# Fitting a minibinder to a bacterial WYL domain-containing protein

A tyrosine on one of the target's helices offers a partner both an aromatic ring to lean on and a hydroxyl for hydrogen bonding. It belongs to a bacterial WYL domain-containing protein, and our binder is a helical minibinder of 72 residues. Every structure and outcome here is a computer prediction, unconfirmed by experiment.

The target sequence: MMNIMKWTKTMYRLFAFMILQDVFSSCDSWNPFEAQIIEDQINKYKTCLSSHQLNLIKFRVRKAKNNYKINLLENFQSQYWREIDRGEEMYPSIDYDQQIYDTWTKGVRLRKSVKMQYESITAGITTRIVDPYRTKAPYGIGYCHTNHEERKFRFDRIIEISLTNNSFVKPIKPKQNLWKTEIF

The starting binder: MLTEEEKIKREKMRIIINQLKKLKKEGLFGEDPNDPNKKELYEELLEVIDLAQENDLDADEFVDLFIKVFGS

Predicted structure:
């Protein structure tokens, strides 16, 4: 790579949100809540950049928009990206009941605790009350009230699951380095 | 035949695109504007963007990857 510039985190963020703004403005599902989040982020990041950096980002956004709208079928160098997408399929899938996934994910979305029967390797079948924080299929990640800590739960080990009426507040999560967790 | 550097780069891009696809599927573009998970999804998006920058993905490559997920 020639020199010129390694983008700062702020420049990447501004670019990403300016592209999201363009994509959302083109969608039938555009809504004021999404628009406000995106605009707030754009305004925040603009204040941290020089005029030169802003001009570079604006230029790259215009270039991306033109390529997206004019050469959509070939803009991704489709063979290269198709190979990247196929890499997802190199990991064995774990079969699980779709109803389990749906109930867990609804709990995450609604911030409702779930009650479930879970087969753990060490404890056998136990009943757990869990505050579901995230869905990372084939896992759900949440706060287990039995263990008093955040745990991963494999969806194929959940025998039964139901939403409760108990709401929870998700704690502020420290920034994670997803790169170290996902690279083999 | 791919070099080791190319294999590492492909794996990094695979991880990033999978995280972006997951965010899109989980409702980053969902129809419920009051979904309490929206703020959290955008925070996760910032983590993925930072990961791409921290691992020296080319700006043009990031652009193409981002548009591949959100531009379709």
């Amino acid at each position: 790579m020639m020199n010129i510039m390694k983008w700062t985190k702020t420049m990447y963020r501004l670019f990403a949100f300016m592209i999201l703004q363009d994509v959302f403005s083109s969608c039938d599902s555009w809504n004021p809540f999404e628009a406000q989040i995106i605009e707030d982020q754009i305004n925040k990041y603009k204040t941290c950049l020089s005029s030169h950096q802003l001009n570079l980002i604006k230029f790259r956004v215009r270039k991306a928009k033109n390529n997206y709208k004019i050469n959509l079928l070939e803009n991704f160098q489709s063979q290269y990206w198709r190979e990247i997408d196929r890499g997802e399929e190199m990991y064995p899938s774990i079969d699980y009941d779709q109803q389990i996934y749906d109930t867990w994910t609804k709990g995450v979305r609604l911030r409702k605790s779930v009650k479930m029967q879970y087969e753990s390797i060490t404890a056998g079948i136990t009943t757990r009350i869990v505050d579901p924080y995230r869905t990372k299929a084939p896992y759900g990640i949440g706060y287990c009230h039995t263990n008093h800590e955040e745990r991963k739960f494999r969806f194929d080990r959940i025998i039964e699951i139901s939403l409760t009426n108990n709401s929870f507040v998700k704690p502020i999560k420290p920034k994670q380095n997803l790169w170290k967790t996902e690279i083999f | 035949m791919l070099t080791e550097e190319e294999k590492i780069k492909r794996e990094k891009m695979r991880i990033i695109i999978n995280q972006l696809k997951k965010l899109k599927k989980e409702g980053l573009f969902g129809e419920d504007p009051n979904d309490p998970n929206k703020k959290e999804l955008y925070e996760e998006l910032l983590e993925v963007i930072d990961l791409a920058q921290e691992n020296d993905l080319d700006a043009d490559e990031f652009v193409d990857l981002f548009i591949k997920v959100f531009g379709s």

That tyrosine is the target's Tyr12. Beside it runs a hydrophobic stretch, including Phe15, Ala16, Phe17, Ile19 and Leu20, with charged Lys9 and Arg13 nearby. The binder meets this surface mainly through its second and third helices. We compare each candidate with the parent, the best design so far.

## 1. F62L

With F62L, the candidate outperforms the starting design in silico by a wide margin. On the binder's third helix, Leu62 touches the target's Tyr12, Phe15 and Ala16, just as phenylalanine did. The binder shifts, however: its Leu45 reaches the target's Phe17, while its Glu54 loses a salt bridge to Lys9. The smaller, more flexible side chain may let the helices settle better. This becomes the parent.

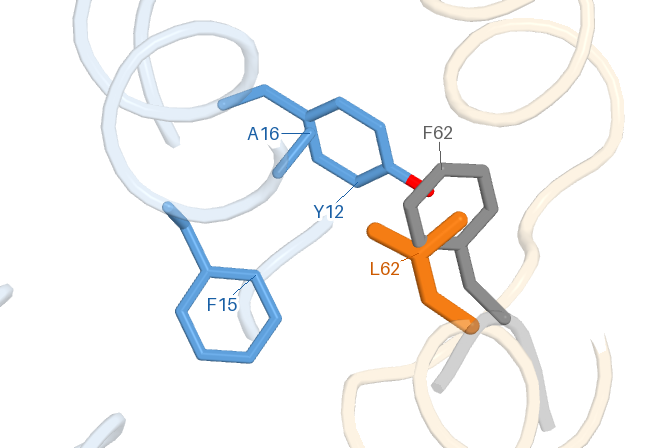
F62L beside the target's Tyr12, Phe15 and Ala16, with the old binder laid onto the new pose, the old side chain gray, the new one orange and target residues blue. In every panel, a dashed line is a polar contact in that particular model; the discussion ignores those that don't recur across predictions.

## 2. D35N

D35N performs on a par with the parent in silico. It removes a negative charge from a binder loop, where neither aspartate nor asparagine keeps steady contact with the target. The parent stays.

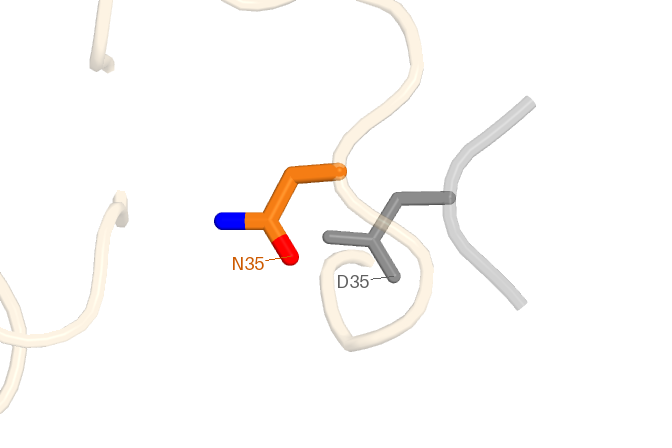
D35N, with no target residue near enough to draw.

## 3. D58T + L62F + V63I

The combination D58T + L62F + V63I underperforms heavily in silico and yields no reliable pose. In the parent, the binder's loop residue Asp58 grazes the target's Ile4, and Val63 rests against Ile19. Restoring Phe62 undoes the earlier gain, and Ile63 adds bulk next door. Crowding is plausible, but we cannot single out one replacement. None is kept.

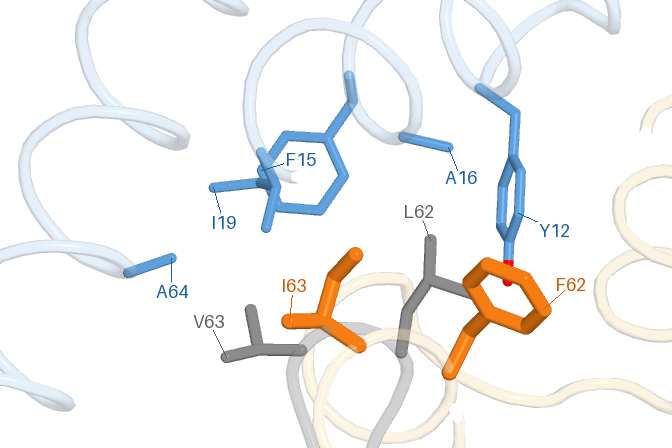
L62F and V63I near the target's Tyr12, Phe15, Ala16, Ile19 and Ala64.

## 4. L46Y + A52G + L62K

L46Y + A52G + L62K also underperforms by a wide margin in silico, and the binder cannot be placed with confidence. Tyr46 brings a large ring to where leucine met the target's Arg13 and Phe17. Gly52 removes the methyl group that touched the target's Tyr12, and may loosen the second helix. Lys62 puts a charge into a hydrophobic contact. Any of these could be responsible, and all are dropped.

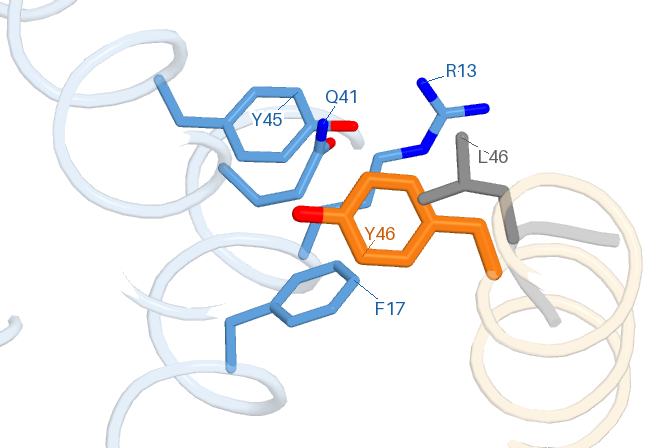
L46Y near the target's Arg13, Phe17, Gln41 and Tyr45, with the variant laid onto the parent's pose.

## 5. D35N + L46I + A52S

The candidate carrying D35N + L46I + A52S outperforms the parent in silico. On the second helix, Ile46 keeps leucine's contacts with the target's Arg13 and Phe17, and Ser52 sits against Tyr12 as alanine did. Asn35 still has no steady partner. Since D35N was neutral alone, we might suspect a subtly better fit at 46 or 52, but the contacts do not settle it. All three go forward.

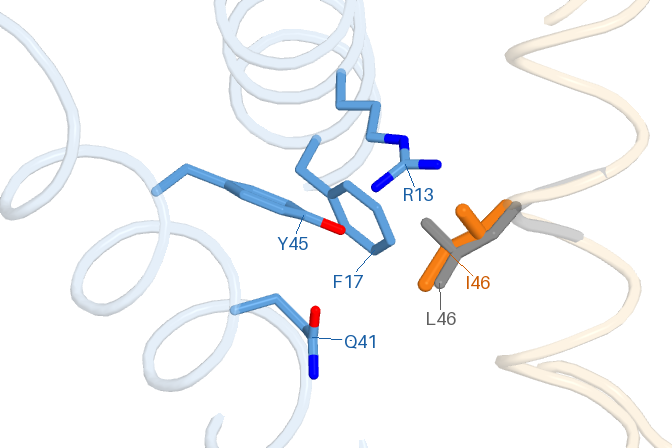
L46I with the target's Arg13, Phe17, Gln41 and Tyr45, the old binder laid onto the new pose.

## 6. L57W

L57W underperforms in silico. This binder loop position hydrogen-bonds to the target's Tyr12 through its backbone, and the bond survives the replacement. Tryptophan finds no additional partner, so its bulk may simply be awkward for the loop. Leucine stays.

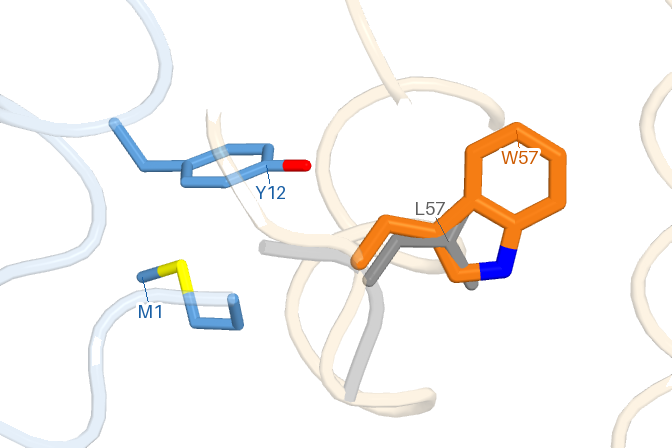
L57W near the target's Met1 and Tyr12.

## 7. P33E

P33E leaves performance essentially unchanged in silico. The binder's loop proline only brushes the target's Phe33, and glutamate brushes both Phe33 and Asn31. Elsewhere, the binder's Gln53 gains a hydrogen bond to the backbone of the target's Thr8, without evident benefit. We keep the parent.

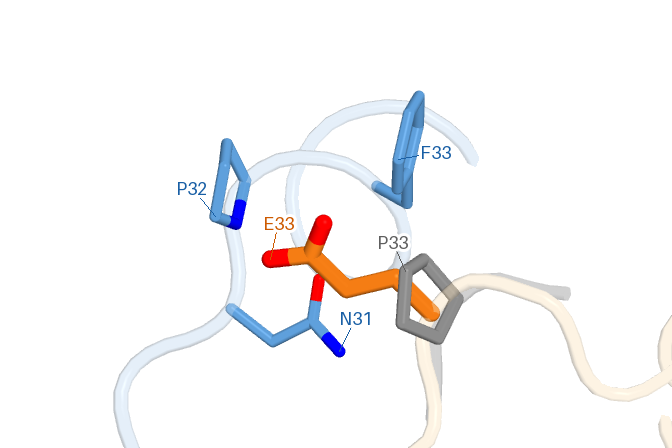
P33E beside the target's Asn31, Pro32 and Phe33.

## 8. I49M

With I49M, the candidate outperforms its parent in silico. Isoleucine on the second helix touched the target's Tyr12, Arg13, Ala16 and Phe17, whereas methionine keeps only Ala16 and Phe17. But the pose moves. The binder's Gln53 now hydrogen-bonds to the backbone of the target's Met5, and both Gln53 and Asp58 nestle against that residue. A flexible, unbranched side chain may permit this seating, so the benefit could arise away from the replacement itself. Met49 is carried forward.

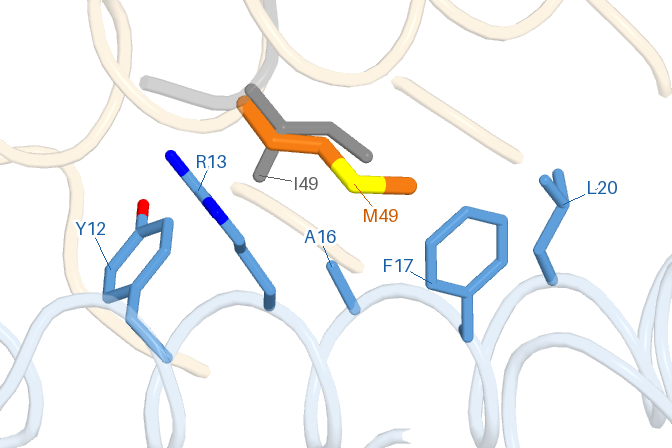
I49M among the target's Tyr12, Arg13, Ala16, Phe17 and Leu20.

## 9. E54Q

E54Q underperforms sharply in silico. Neither side chain at this second-helix position makes steady contact with the target, so the contacts do not explain the loss. Longer-range attraction between glutamate and the target's nearby Lys9 is one possibility. Glu54 remains.

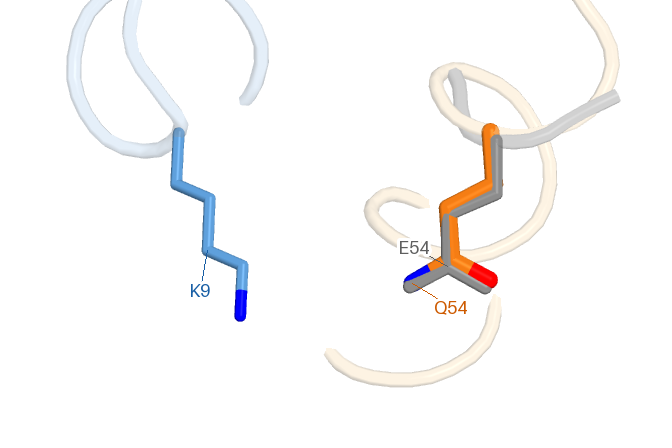
E54Q near the target's Lys9.

## 10. S72H

At the binder's C-terminus, S72H underperforms in silico. Serine touches the target's Asp28 and hydrogen-bonds to its backbone. Histidine lies against Cys27 and Asp28 but lacks that bond, which suggests that a small, well-placed hydroxyl is worth more here than extra surface. Serine is retained.

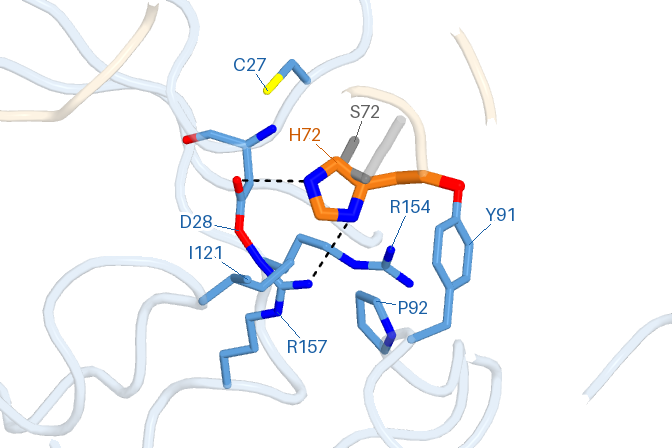
S72H by the target's Cys27 and Asp28, with the old binder laid onto the new pose.

## 11. A59G

A59G makes the candidate underperform severely in silico. Early in the third helix, alanine tucks against the target's Ile4, Phe15 and Arg60, while glycine merely skims Trp7 and Arg60. The binder shifts, and its Gln53 and Asp58 lose hold of the target's Met5. Removing the methyl group probably costs both packing and helix stability. Alanine stays.

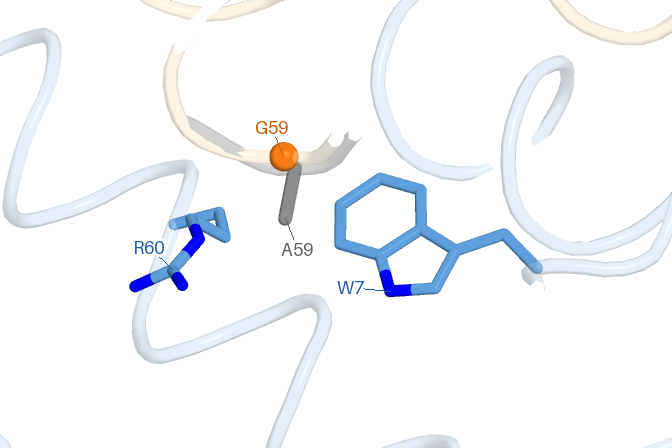
A59G near the target's Trp7 and Arg60, with the old binder laid onto the new pose.

## 12. Q53H

Q53H underperforms by a large margin in silico. From the second helix, glutamine hydrogen-bonds to the target's backbone at both Met5 and Trp7. Histidine keeps the Trp7 bond and lies against Thr8, Lys9 and Tyr12, but leaves Met5. The binder's Asp58, Ala59 and Asp60 also lose their respective contacts with the target's Met5, Ile4 and Asn67. A rigid ring apparently cannot reproduce the geometry of the flexible amide, so we keep Gln53.

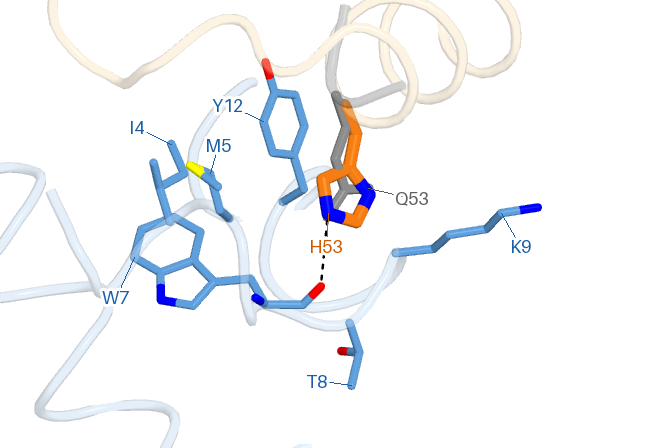
Q53H among the target's Ile4, Met5, Trp7, Thr8, Lys9 and Tyr12.

## 13. S52E + Q53E + D58Q

Together, S52E + Q53E + D58Q underperform badly in silico, leaving no trustworthy pose. Glu52 puts a larger, charged group beside the target's Tyr12. Glu53 lacks the amide with which glutamine can donate hydrogen bonds to the target's backbone, and Gln58 alters a loop residue that touched Met5. These possible costs cannot be separated, and the parent stands.

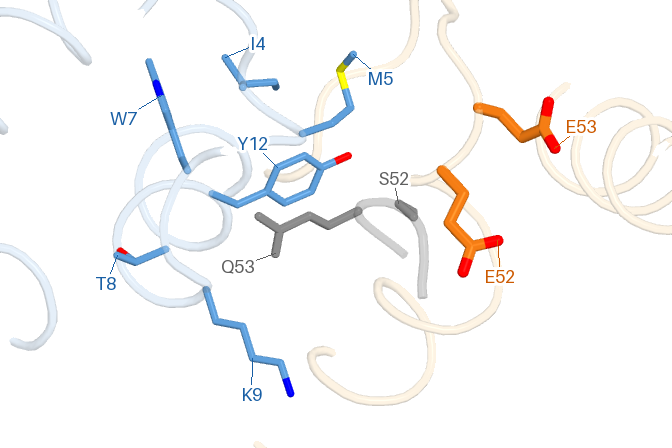
Q53E and S52E near the target's Met5, Trp7 and Tyr12, with the variant laid onto the parent's pose.

## 14. D60Q

In silico, D60Q strongly underperforms the parent. Aspartate on the third helix hydrogen-bonds to the target's Asn67, whereas the longer, neutral glutamine lies against Phe15. In the shifted pose, the binder's Ser52 gains a hydrogen bond to the target's Tyr12 and its Ile67 reaches Val23, but Gln53 and Asp58 part from Met5. The short carboxylate seems to help position the binder, and it stays.

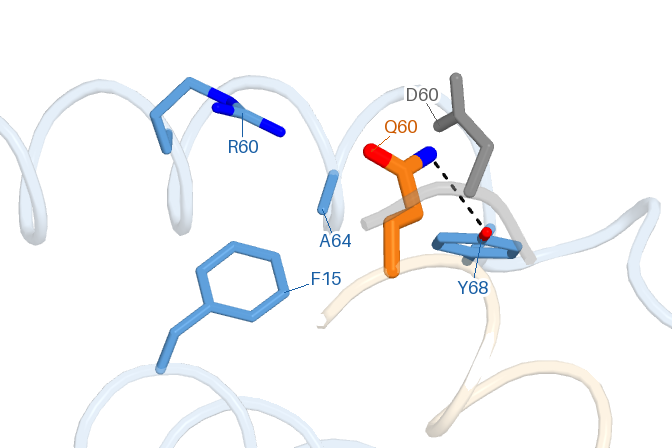
D60Q near the target's Phe15, Arg60, Ala64 and Tyr68, with the old binder laid onto the new pose.

## 15. V63W

V63W underperforms in silico. Valine on the third helix meets the target's Ile19 and Tyr68. Tryptophan keeps these and extends to Asp22, Val23, Ala64 and Lys65. Although other contacts also appear, the binder's Gln53 lets go of the target's Met5, and its Tyr42 separates from Glu34. The large ring may gain local surface at the expense of the fit elsewhere. Valine is kept.

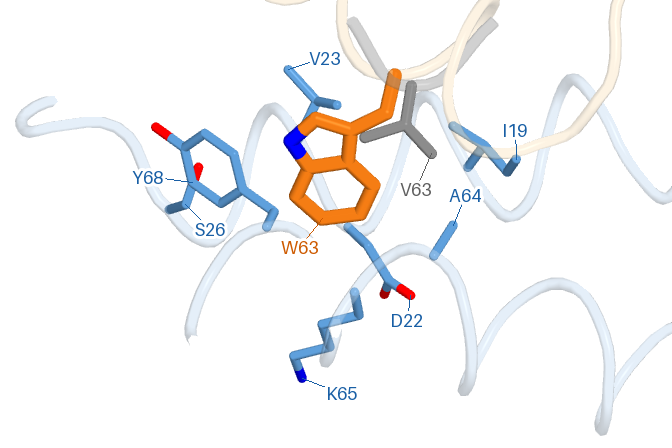
V63W among the target's Ile19, Asp22, Val23, Ala64, Lys65 and Tyr68.

## 16. I46E

The I46E candidate underperforms dramatically in silico. Glutamate still lies against the target's Arg13 and Phe17, and even adds a salt bridge to Arg13 and hydrogen bonds to Gln41 and Tyr45. Yet the binder's Met49 loses the target's Phe17, and its Gln53 loses Met5. The new bonds probably fail to repay the cost of burying a charge beside an aromatic ring. Isoleucine remains.

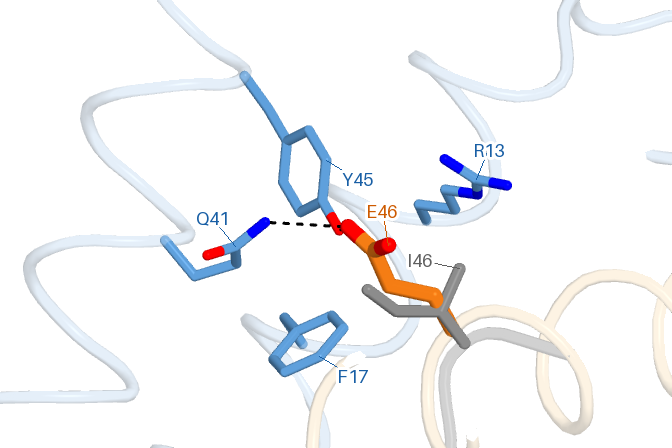
I46E with the target's Arg13, Phe17, Gln41 and Tyr45.

## What the predictions favor

The best design is the candidate from trial 8, carrying D35N + L46I + I49M + A52S + F62L. It far outperforms the start in silico, and its interface is predicted with confidence.

Its sequence: MLTEEEKIKREKMRIIINQLKKLKKEGLFGEDPNNPNKKELYEELIEVMDLSQENDLDADELVDLFIKVFGS

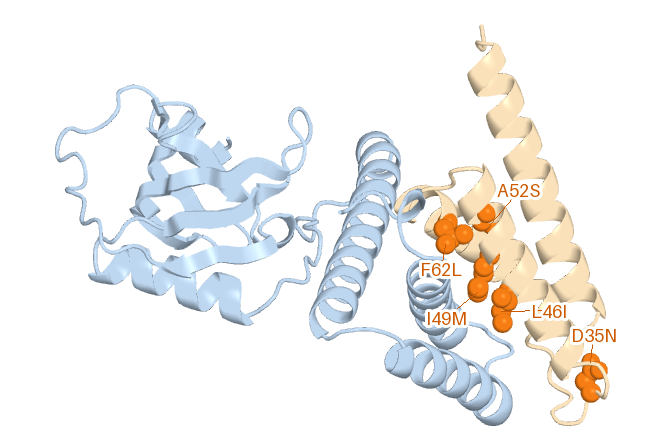
The final complex, with the target pale blue, the binder pale orange and side chains that differ from the start as orange spheres.

The predictions favor medium-sized hydrophobic side chains at the center: the binder's Leu62 against the target's Tyr12, Phe15 and Ala16, its Ile46 and Met49 against Phe17, and its Val63 against Ile19. The binder's Ala59 supplies a snug methyl group, and its small Ser52 sits beside the target's Tyr12. Its Phe29, Tyr42, Phe66 and Phe70 extend the packing, though none was varied.

Around this core, the predictions favor precisely placed polar groups. The binder's Gln53 bonds to the target's backbone at Met5 and Trp7, Asp60 to Asn67, and Ser72 to the backbone of Asp28. Glutamate is preferred over glutamine at binder position 54, despite having no steady partner. The binder's loop positions 33 and 35 tolerate the replacements tried.

The changes to avoid, according to these models, are large rings at binder positions 57, 62 and 63, histidine at 53 or 72, glycine at 59, glutamine at 60 and a negative charge at 46. Extra contacts at one position do not guarantee stronger predicted binding, and several underperforming candidates share the loss of Gln53's hold on the target's Met5.